# Mutating a nanobody against lysozyme

Target, lysozyme: MNYQKLIDQVKVDEGLRLKPYKCSEGWLNIGYGRNLETSGISEKEAEEMLLSDLENCESQLLKEGLIGRQHNGARNAVLINMCFQIGFQGLLKFKKTLNYLLLSDYENASTEMLDSKWAKQTPNRARELSEQM

Starting binder, a nanobody (VHH): QVQLQESGGGLVQAGGSLRLSCAASGSTFSIYAMGWYRQAPGKEREFVATITKGGLALYADSVKGRFTISRDNAKNTVYLQMNSLKPEDTAVYYCAVGAYSVSGPYPYRSYWGQGTQVTVSS

Computed backbone of the complex, before any changes:
Amino acid sequence: MNYQKLIDQVKVDEGLRLKPYKCSEGWLNIGYGRNLETSGISEKEAEEMLLSDLENCESQLLKEGLIGRQHNGARNAVLINMCFQIGFQGLLKFKKTLNYLLLSDYENASTEMLDSKWAKQTPNRARELSEQM
Amino acid sequence: QVQLQESGGGLVQAGGSLRLSCAASGSTFSIYAMGWYRQAPGKEREFVATITKGGLALYADSVKGRFTISRDNAKNTVYLQMNSLKPEDTAVYYCAVGAYSVSGPYPYRSYWGQGTQVTVSS
Repeated sequence: MNYQKLIDQVKVDEGLRLKPYKCSEGWLNIGYGRNLETSGISEKEAEEMLLSDLENCESQLLKEGLIGRQHNGARNAVLINMCFQIGFQGLLKFKKTLNYLLLSDYENASTEMLDSKWAKQTPNRARELSEQM
Repeated sequence: QVQLQESGGGLVQAGGSLRLSCAASGSTFSIYAMGWYRQAPGKEREFVATITKGGLALYADSVKGRFTISRDNAKNTVYLQMNSLKPEDTAVYYCAVGAYSVSGPYPYRSYWGQGTQVTVSS
């Protein structure tokens, strides 16, 4: 059997949908007909998605000059982690925190992170990241 | 190692405009961020606007929509276009840069100008 021919046939038969959609039976699907409600995703797929999402955050933060050699690795990881959780636009709302970081004022940056809606909504995560900063 | 030269301050009536400039010079360095800060009498210094290496501009809420920060990477110069000025914008405006110096152990440091007075009359 030509396995590539099978793959191509299934791609045509199912079509590609990159956002959740309901099939004719009302189940939530994604991709090439994957049933999210019964099949979900595997641990391997979750890890691949996580790596891709973190790389996207890191790439955007590097492009904009918000991470890099100006911080140690732990501080760069804090910004990537925040970007992953709340998105790049969400991170940009932390104007005072980002300004303190641009001035190498890490103590005030860590304190300012905790004065936020994000910190109230996810207090354990915010405390851990502030201490890591 | 990084020397900052500010210009463009002065006296202006409310509703007017001013453009501040700050040029960075010195030994070999990599500038990550350039910004403007201000300090009014009896108040703490506050963030006004910062522009990152990638061109991302951050503004304090009090100046957003009225001030525009920009940079000329070839000249290592940052500008602050201040429009629709209000008396509460009266302050000493400081240029600041965050830069990596190639001398010594290569630490990231902030460098500050001496400040320029902006006075907005009512």

The site on the target includes helical residues such as E64, K95, L98, N99, L102 and L103, and loop residues such as L66, R69, Q70 and S104. The nanobody meets it with all three CDRs and part of its framework. Numbering is sequential along each chain and follows no antibody scheme.

All structures and binding effects described here are computed, and none is measured. Each candidate is made from the baseline, the best design so far, and compared with it.

## T50P/L58R/Y59F

This CDR2 candidate underperforms in silico and is discarded. In the baseline, binder T50 hydrogen-bonds to target N99 and touches L102, binder L58 rests on target L98, and the Y59 backbone bonds to target K95. No reliable pose emerges for the candidate. Proline removes the hydroxyl and arginine brings positive charge near target K95, so either could be responsible.

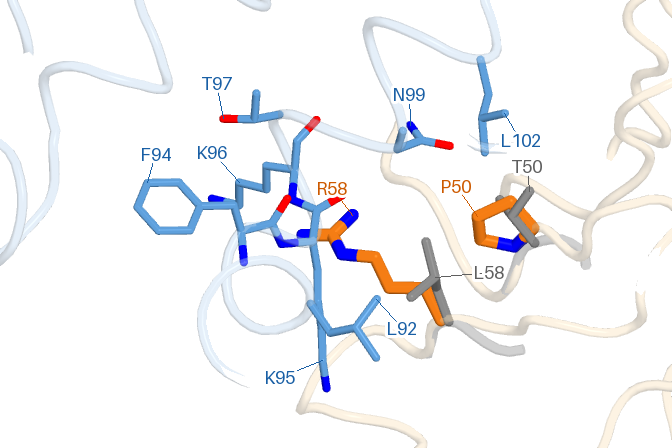
L58R and T50P, laid onto the baseline pose near target K95, N99 and L102, with old side chains gray, new ones orange and target residues blue. These views use one predicted model apiece and draw its polar contacts as dashes; the text counts only contacts that most of the models share.

## K53P/L58I/S110G

K53P/L58I/S110G is less likely to bind, by the model, and its placement is uncertain. Binder K53 has no steady contact to lose, whereas L58 and S110 lie against target L98 and L103, respectively. Isoleucine reshapes the first contact, glycine strips the side chain from the second, and proline restricts the CDR2 backbone. These effects cannot be separated.

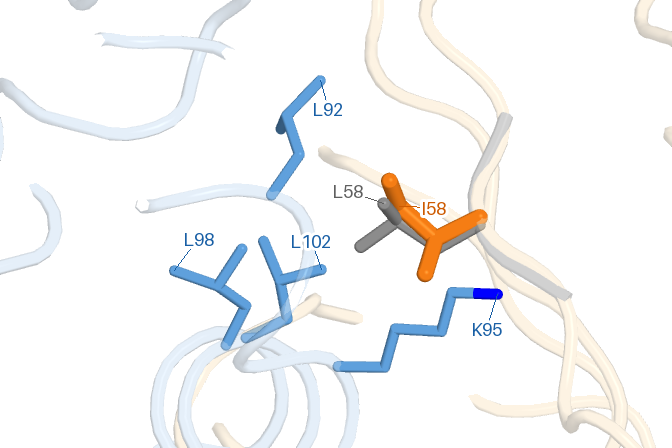
L58I, laid onto the baseline pose near target L92, K95 and L98.

## G54V

G54V alone gives a predicted loss. Binder G54 only grazes target K63 and E64, and the valine variant has no dependable pose. A branched side chain may crowd this edge of the site, or the CDR2 turn may need backbone angles that glycine adopts most easily.

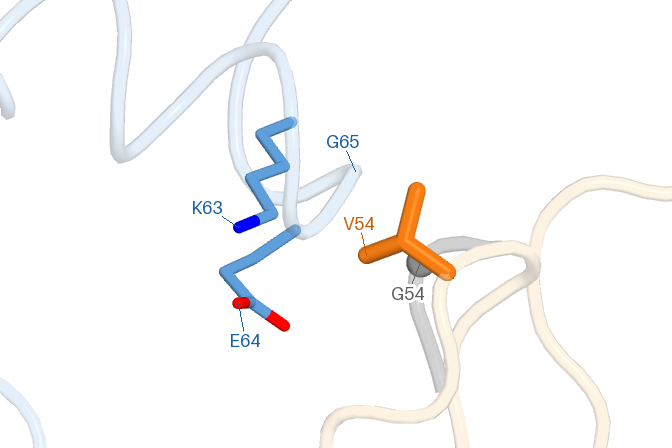
G54V, laid onto the baseline pose beside target K63, E64 and G65.

## A33G/G98L/R109K

This combination is predicted to bind more weakly. Binder A33 sits against target L102, G98 just reaches the same leucine, and R109 brushes target S104. The model cannot place the candidate with confidence. Removing a methyl group and adding a leucine nearby plausibly spoils the fit around target L102, although no mutation is tested alone.

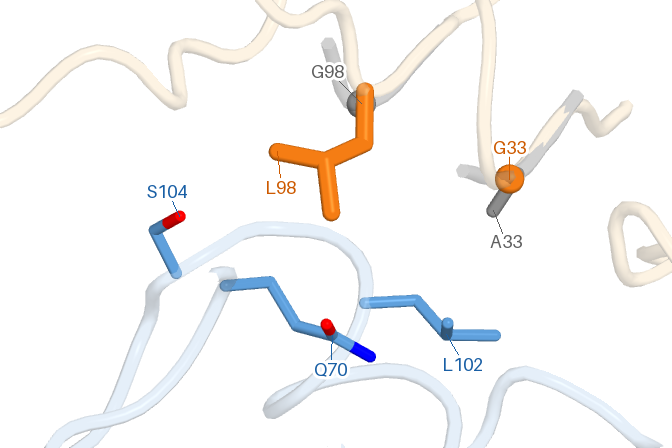
G98L and A33G, laid onto the baseline pose near target Q70, L102 and S104.

## T52N

With T52N, the nanobody underperforms in silico. Binder T52 does two jobs, hydrogen-bonding to the backbone of target E64 and packing against L102. Asparagine can also form hydrogen bonds, but it has a different reach and no methyl group. It probably cannot serve both partners, though no trustworthy pose is available to confirm this.

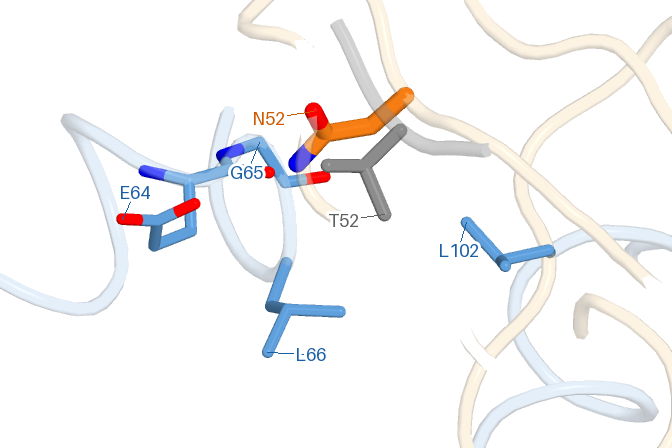
T52N, laid onto the baseline pose among target E64, L66 and L102.

## S110I

S110I leaves predicted binding about unchanged and is not retained. Isoleucine contacts target L103, as serine does. Elsewhere, binder Y32 gains contact with target G65, while binder Y59 loses its backbone bond to target K95. A larger hydrophobic side chain evidently fits here, but brings no net benefit.

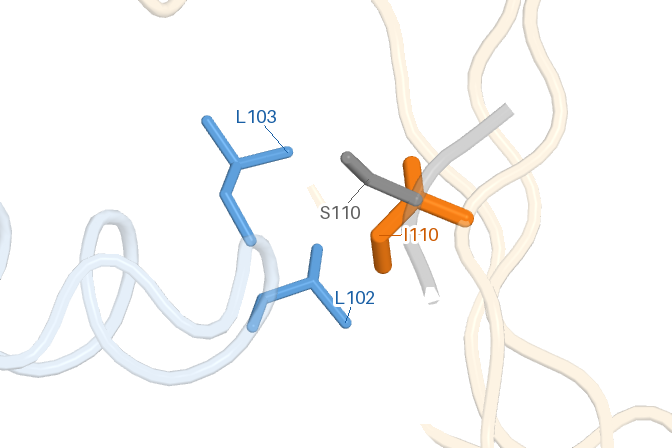
S110I beside target L102 and L103.

## G54E/Y108Q/S110E

The result for G54E/Y108Q/S110E is a predicted loss, with no well-defined pose. In the baseline, binder Y108 lies against target Q70, L102 and S104 and bonds to the L102 backbone. Glutamine gives up that aromatic surface, while the new glutamates would sit near acidic target E64 and nonpolar L103. Any of these changes could contribute.

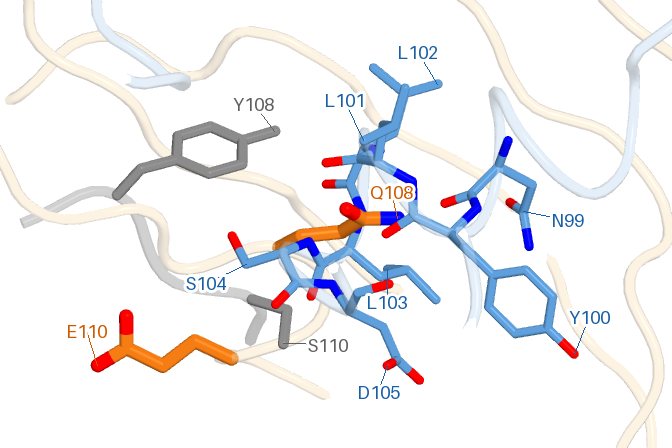
Y108Q and S110E, laid onto the baseline pose near target L102, L103 and S104.

## T50Y/G54T/G55A

The model rates this candidate less likely to bind and leaves its position unsettled. Tyrosine is much larger than binder T50, which fits against target N99 and L102. The other mutations replace neighbouring CDR2 glycines, G54 at the rim of the site and G55 with no steady contact. Crowding and loop strain are both plausible.

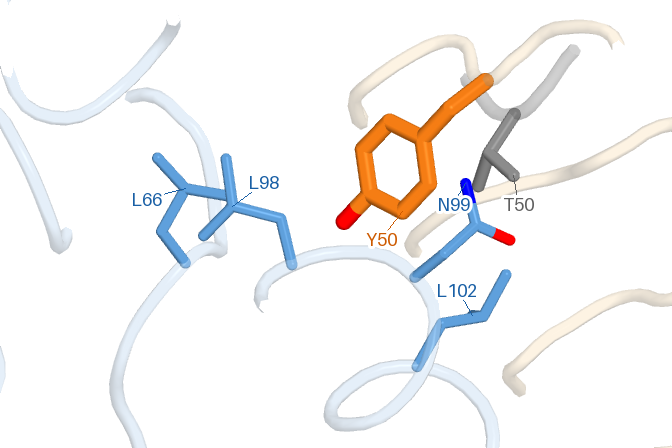
T50Y among target L98, N99 and L102.

## Y59F/V102P/Y108G

Y59F/V102P/Y108G yields a predicted gain and becomes the baseline. The tyrosine contacts at binder position 108 give way to main-chain hydrogen bonds, from G108 to the backbone of target Q70 and to target S104. Binder Y32 also gains packing on target L102 and a hydrogen bond to S104.

Binder F59 loses the backbone bond to target K95, and binder P102, like the valine before it, makes no steady contact. Removing the ring at 108 may let CDR3 settle closer while proline stiffens the loop, but the gain belongs to the set as a whole.

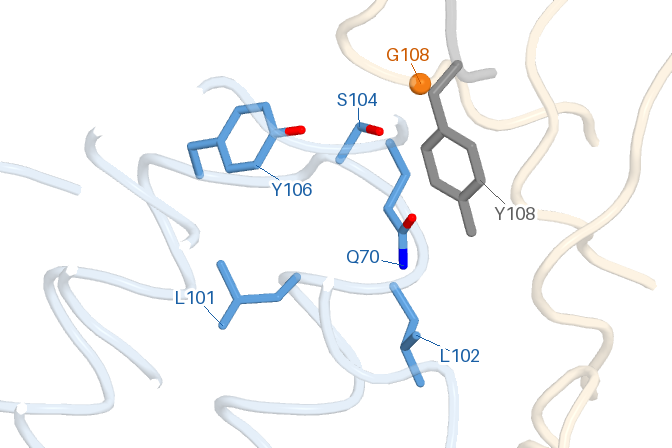
Y108G near target Q70, L102 and S104.

## S110K

S110K causes a large predicted loss. Binder S110 rests against target L103, and with lysine the model finds no convincing pose. Since isoleucine is tolerated here in the starting design, added bulk alone is an unlikely explanation. A long, charged side chain probably suits this nonpolar contact poorly.

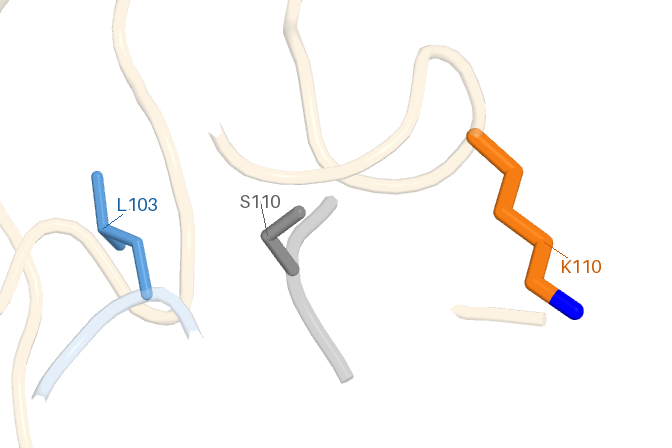
S110K, laid onto the baseline pose beside target L103.

## G108F

The G108F candidate is predicted to bind far more weakly. It has no secure pose to replace the one in which binder G108 bonds to target Q70 and S104. The starting design accommodates tyrosine here, so the likely conflict is with the current CDR3 arrangement, whose close backbone approach may leave no room for a ring.

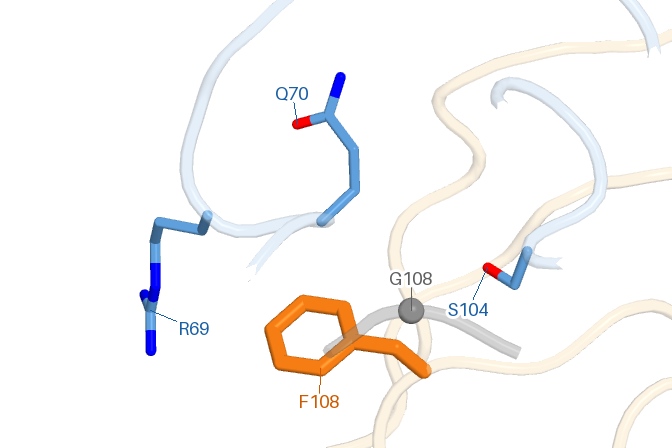
G108F near target R69, Q70 and S104.

## L56W/Y100W/Y106K

L56W/Y100W/Y106K underperforms the baseline in silico. At binder position 56, tryptophan keeps target L66 and L92 but trades E64 for L98, while binder L58 shifts from target L98 to K95. Binder W100 preserves the tyrosine's contacts with target R69 and Q70. Binder K106 replaces packing on target R69 with a nearby like charge. That repulsion is a plausible cause, although the CDR2 repacking may also matter.

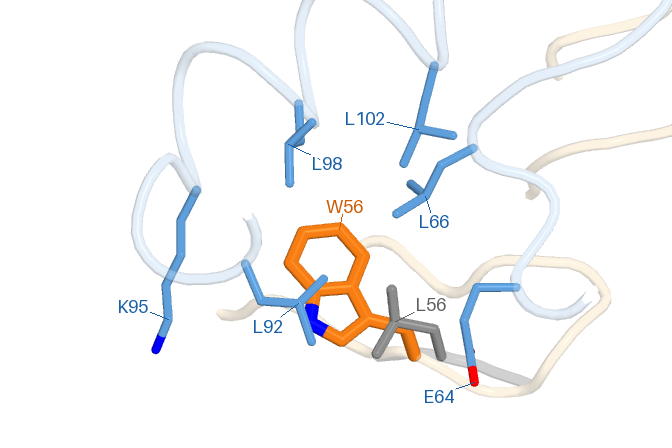
L56W among target E64, L66, L92 and L98.

## Y32F/A57T/S101D

This candidate outperforms the baseline in silico and replaces it. Binder F32 keeps the ring contacts with target Q70 and L102 but loses the hydrogen bond to S104, which suggests that the hydroxyl is dispensable. Binder positions 57 and 101 make no steady contact before or after. The contacts do not explain the improvement.

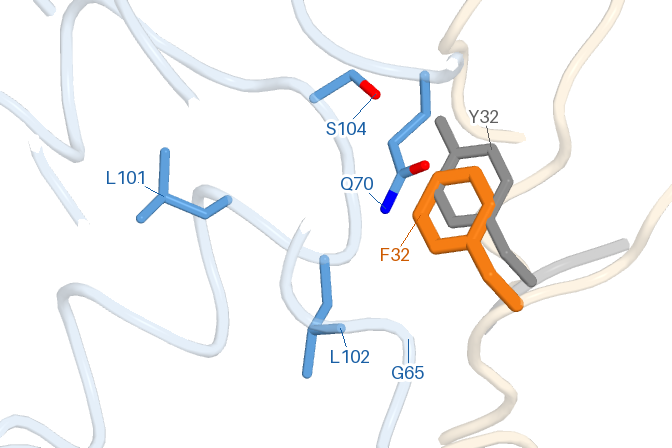
Y32F near target Q70, L102 and S104.

## G54F

G54F makes the nanobody much less likely to bind, by the model. The glycine's light touch on target K63 and E64 gives way to an unresolved pose. Together with G54V, this suggests that the position lacks either the space or the backbone geometry for a bulky side chain.

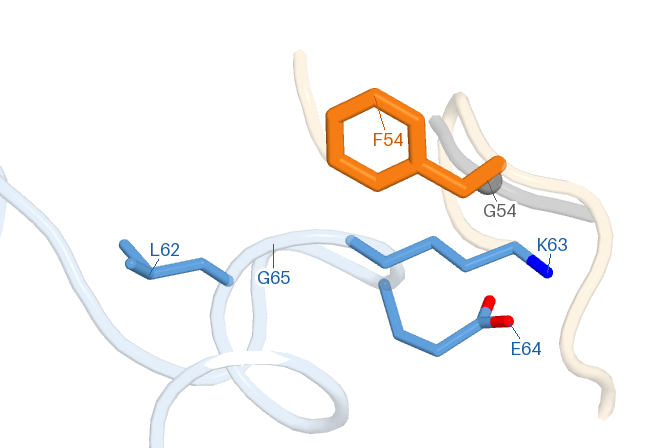
G54F, laid onto the baseline pose beside target K63, E64 and G65.

## T50H/T52I/S110F

A large predicted loss follows from T50H/T52I/S110F. It removes both threonine hydroxyls, which bond from binder T50 to target N99 and from T52 to the target E64 backbone. It also introduces a ring where binder S110 meets target L103. With no reliable pose, lost hydrogen bonds cannot be distinguished from crowding.

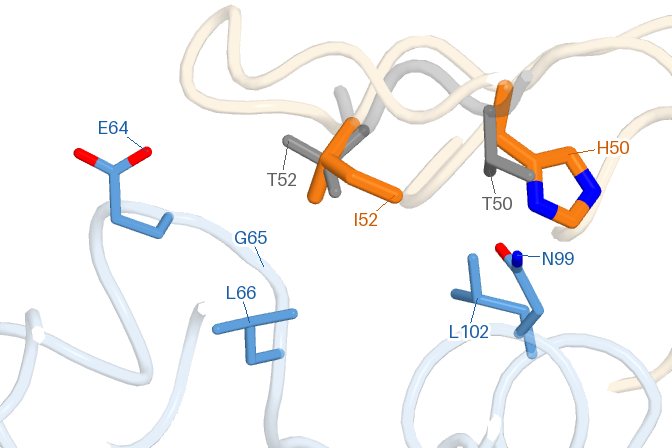
T52I and T50H near target E64, N99 and L102.

## G104D

G104D is predicted to bind more tightly and is carried forward. Neither glycine nor aspartate at this CDR3 position contacts the target steadily, but binder F59 regains a backbone hydrogen bond to target K95. The effect appears indirect. Aspartate may restrict the loop's shape or favorably alter its charge, but the contacts establish neither.

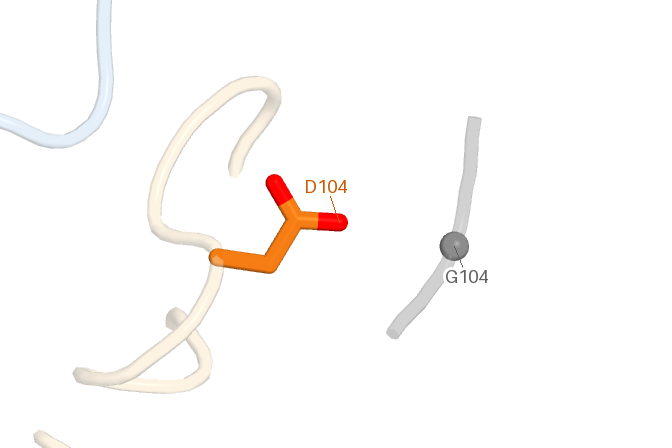
G104D, with the previous binder laid onto the new pose and no target residue close enough to draw.

## Final design

The best design carries Y32F/A57T/Y59F/S101D/V102P/G104D/Y108G. It far outperforms the starting nanobody in silico, although the modelled interface is only moderately confident.

Final sequence: QVQLQESGGGLVQAGGSLRLSCAASGSTFSIFAMGWYRQAPGKEREFVATITKGGLTLFADSVKGRFTISRDNAKNTVYLQMNSLKPEDTAVYYCAVGAYDPSDPYPGRSYWGQGTQVTVSS

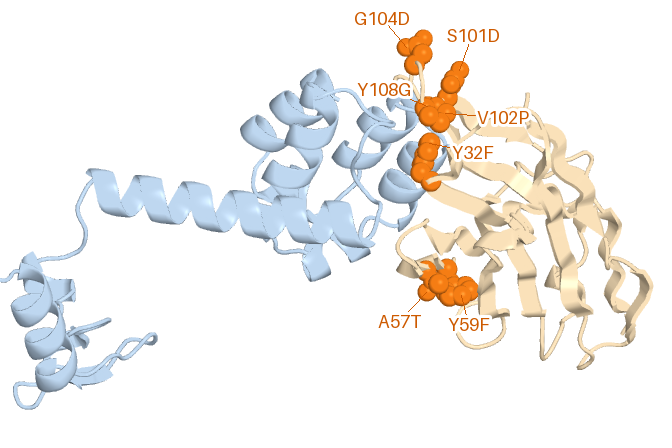
The final complex, with the target pale blue, the binder pale orange and side chains that differ from the start as orange spheres.

## What the predictions favor

The predictions favor a close fit around the target's helical N99, L102 and L103. Binder F32, A33, T50 and T52 surround L102, while Y37, S110 and W112 cover L103. Target N99 takes hydrogen bonds from binder Y37 and T50 and packs against F47. Threonine, compact and able both to bond and to pack, remains preferred at binder positions 50 and 52, though only 52 is tested alone. Nearby, binder L56 covers target L66 and L92, and binder D61 forms a salt bridge with target K95.

At the target's Q70 loop, the favored arrangement combines aromatic packing with main-chain hydrogen bonds. Binder F32 and Y100 contact target Q70, binder G108 bonds to target Q70 and S104, and the binder P102 backbone bonds to target R69. Binder Y106 reaches target H71 and N72 and hydrogen-bonds to R75. Aspartate is favored at binder position 104, despite making no direct contact.

The predictions disfavor bulk in place of binder G54, a ring at 108 in this CDR3 arrangement, asparagine at 52, and lysine at 110, where serine or isoleucine fits. Positive charge near target R69 or K95 also looks unfavorable, though that evidence comes only from combined mutations.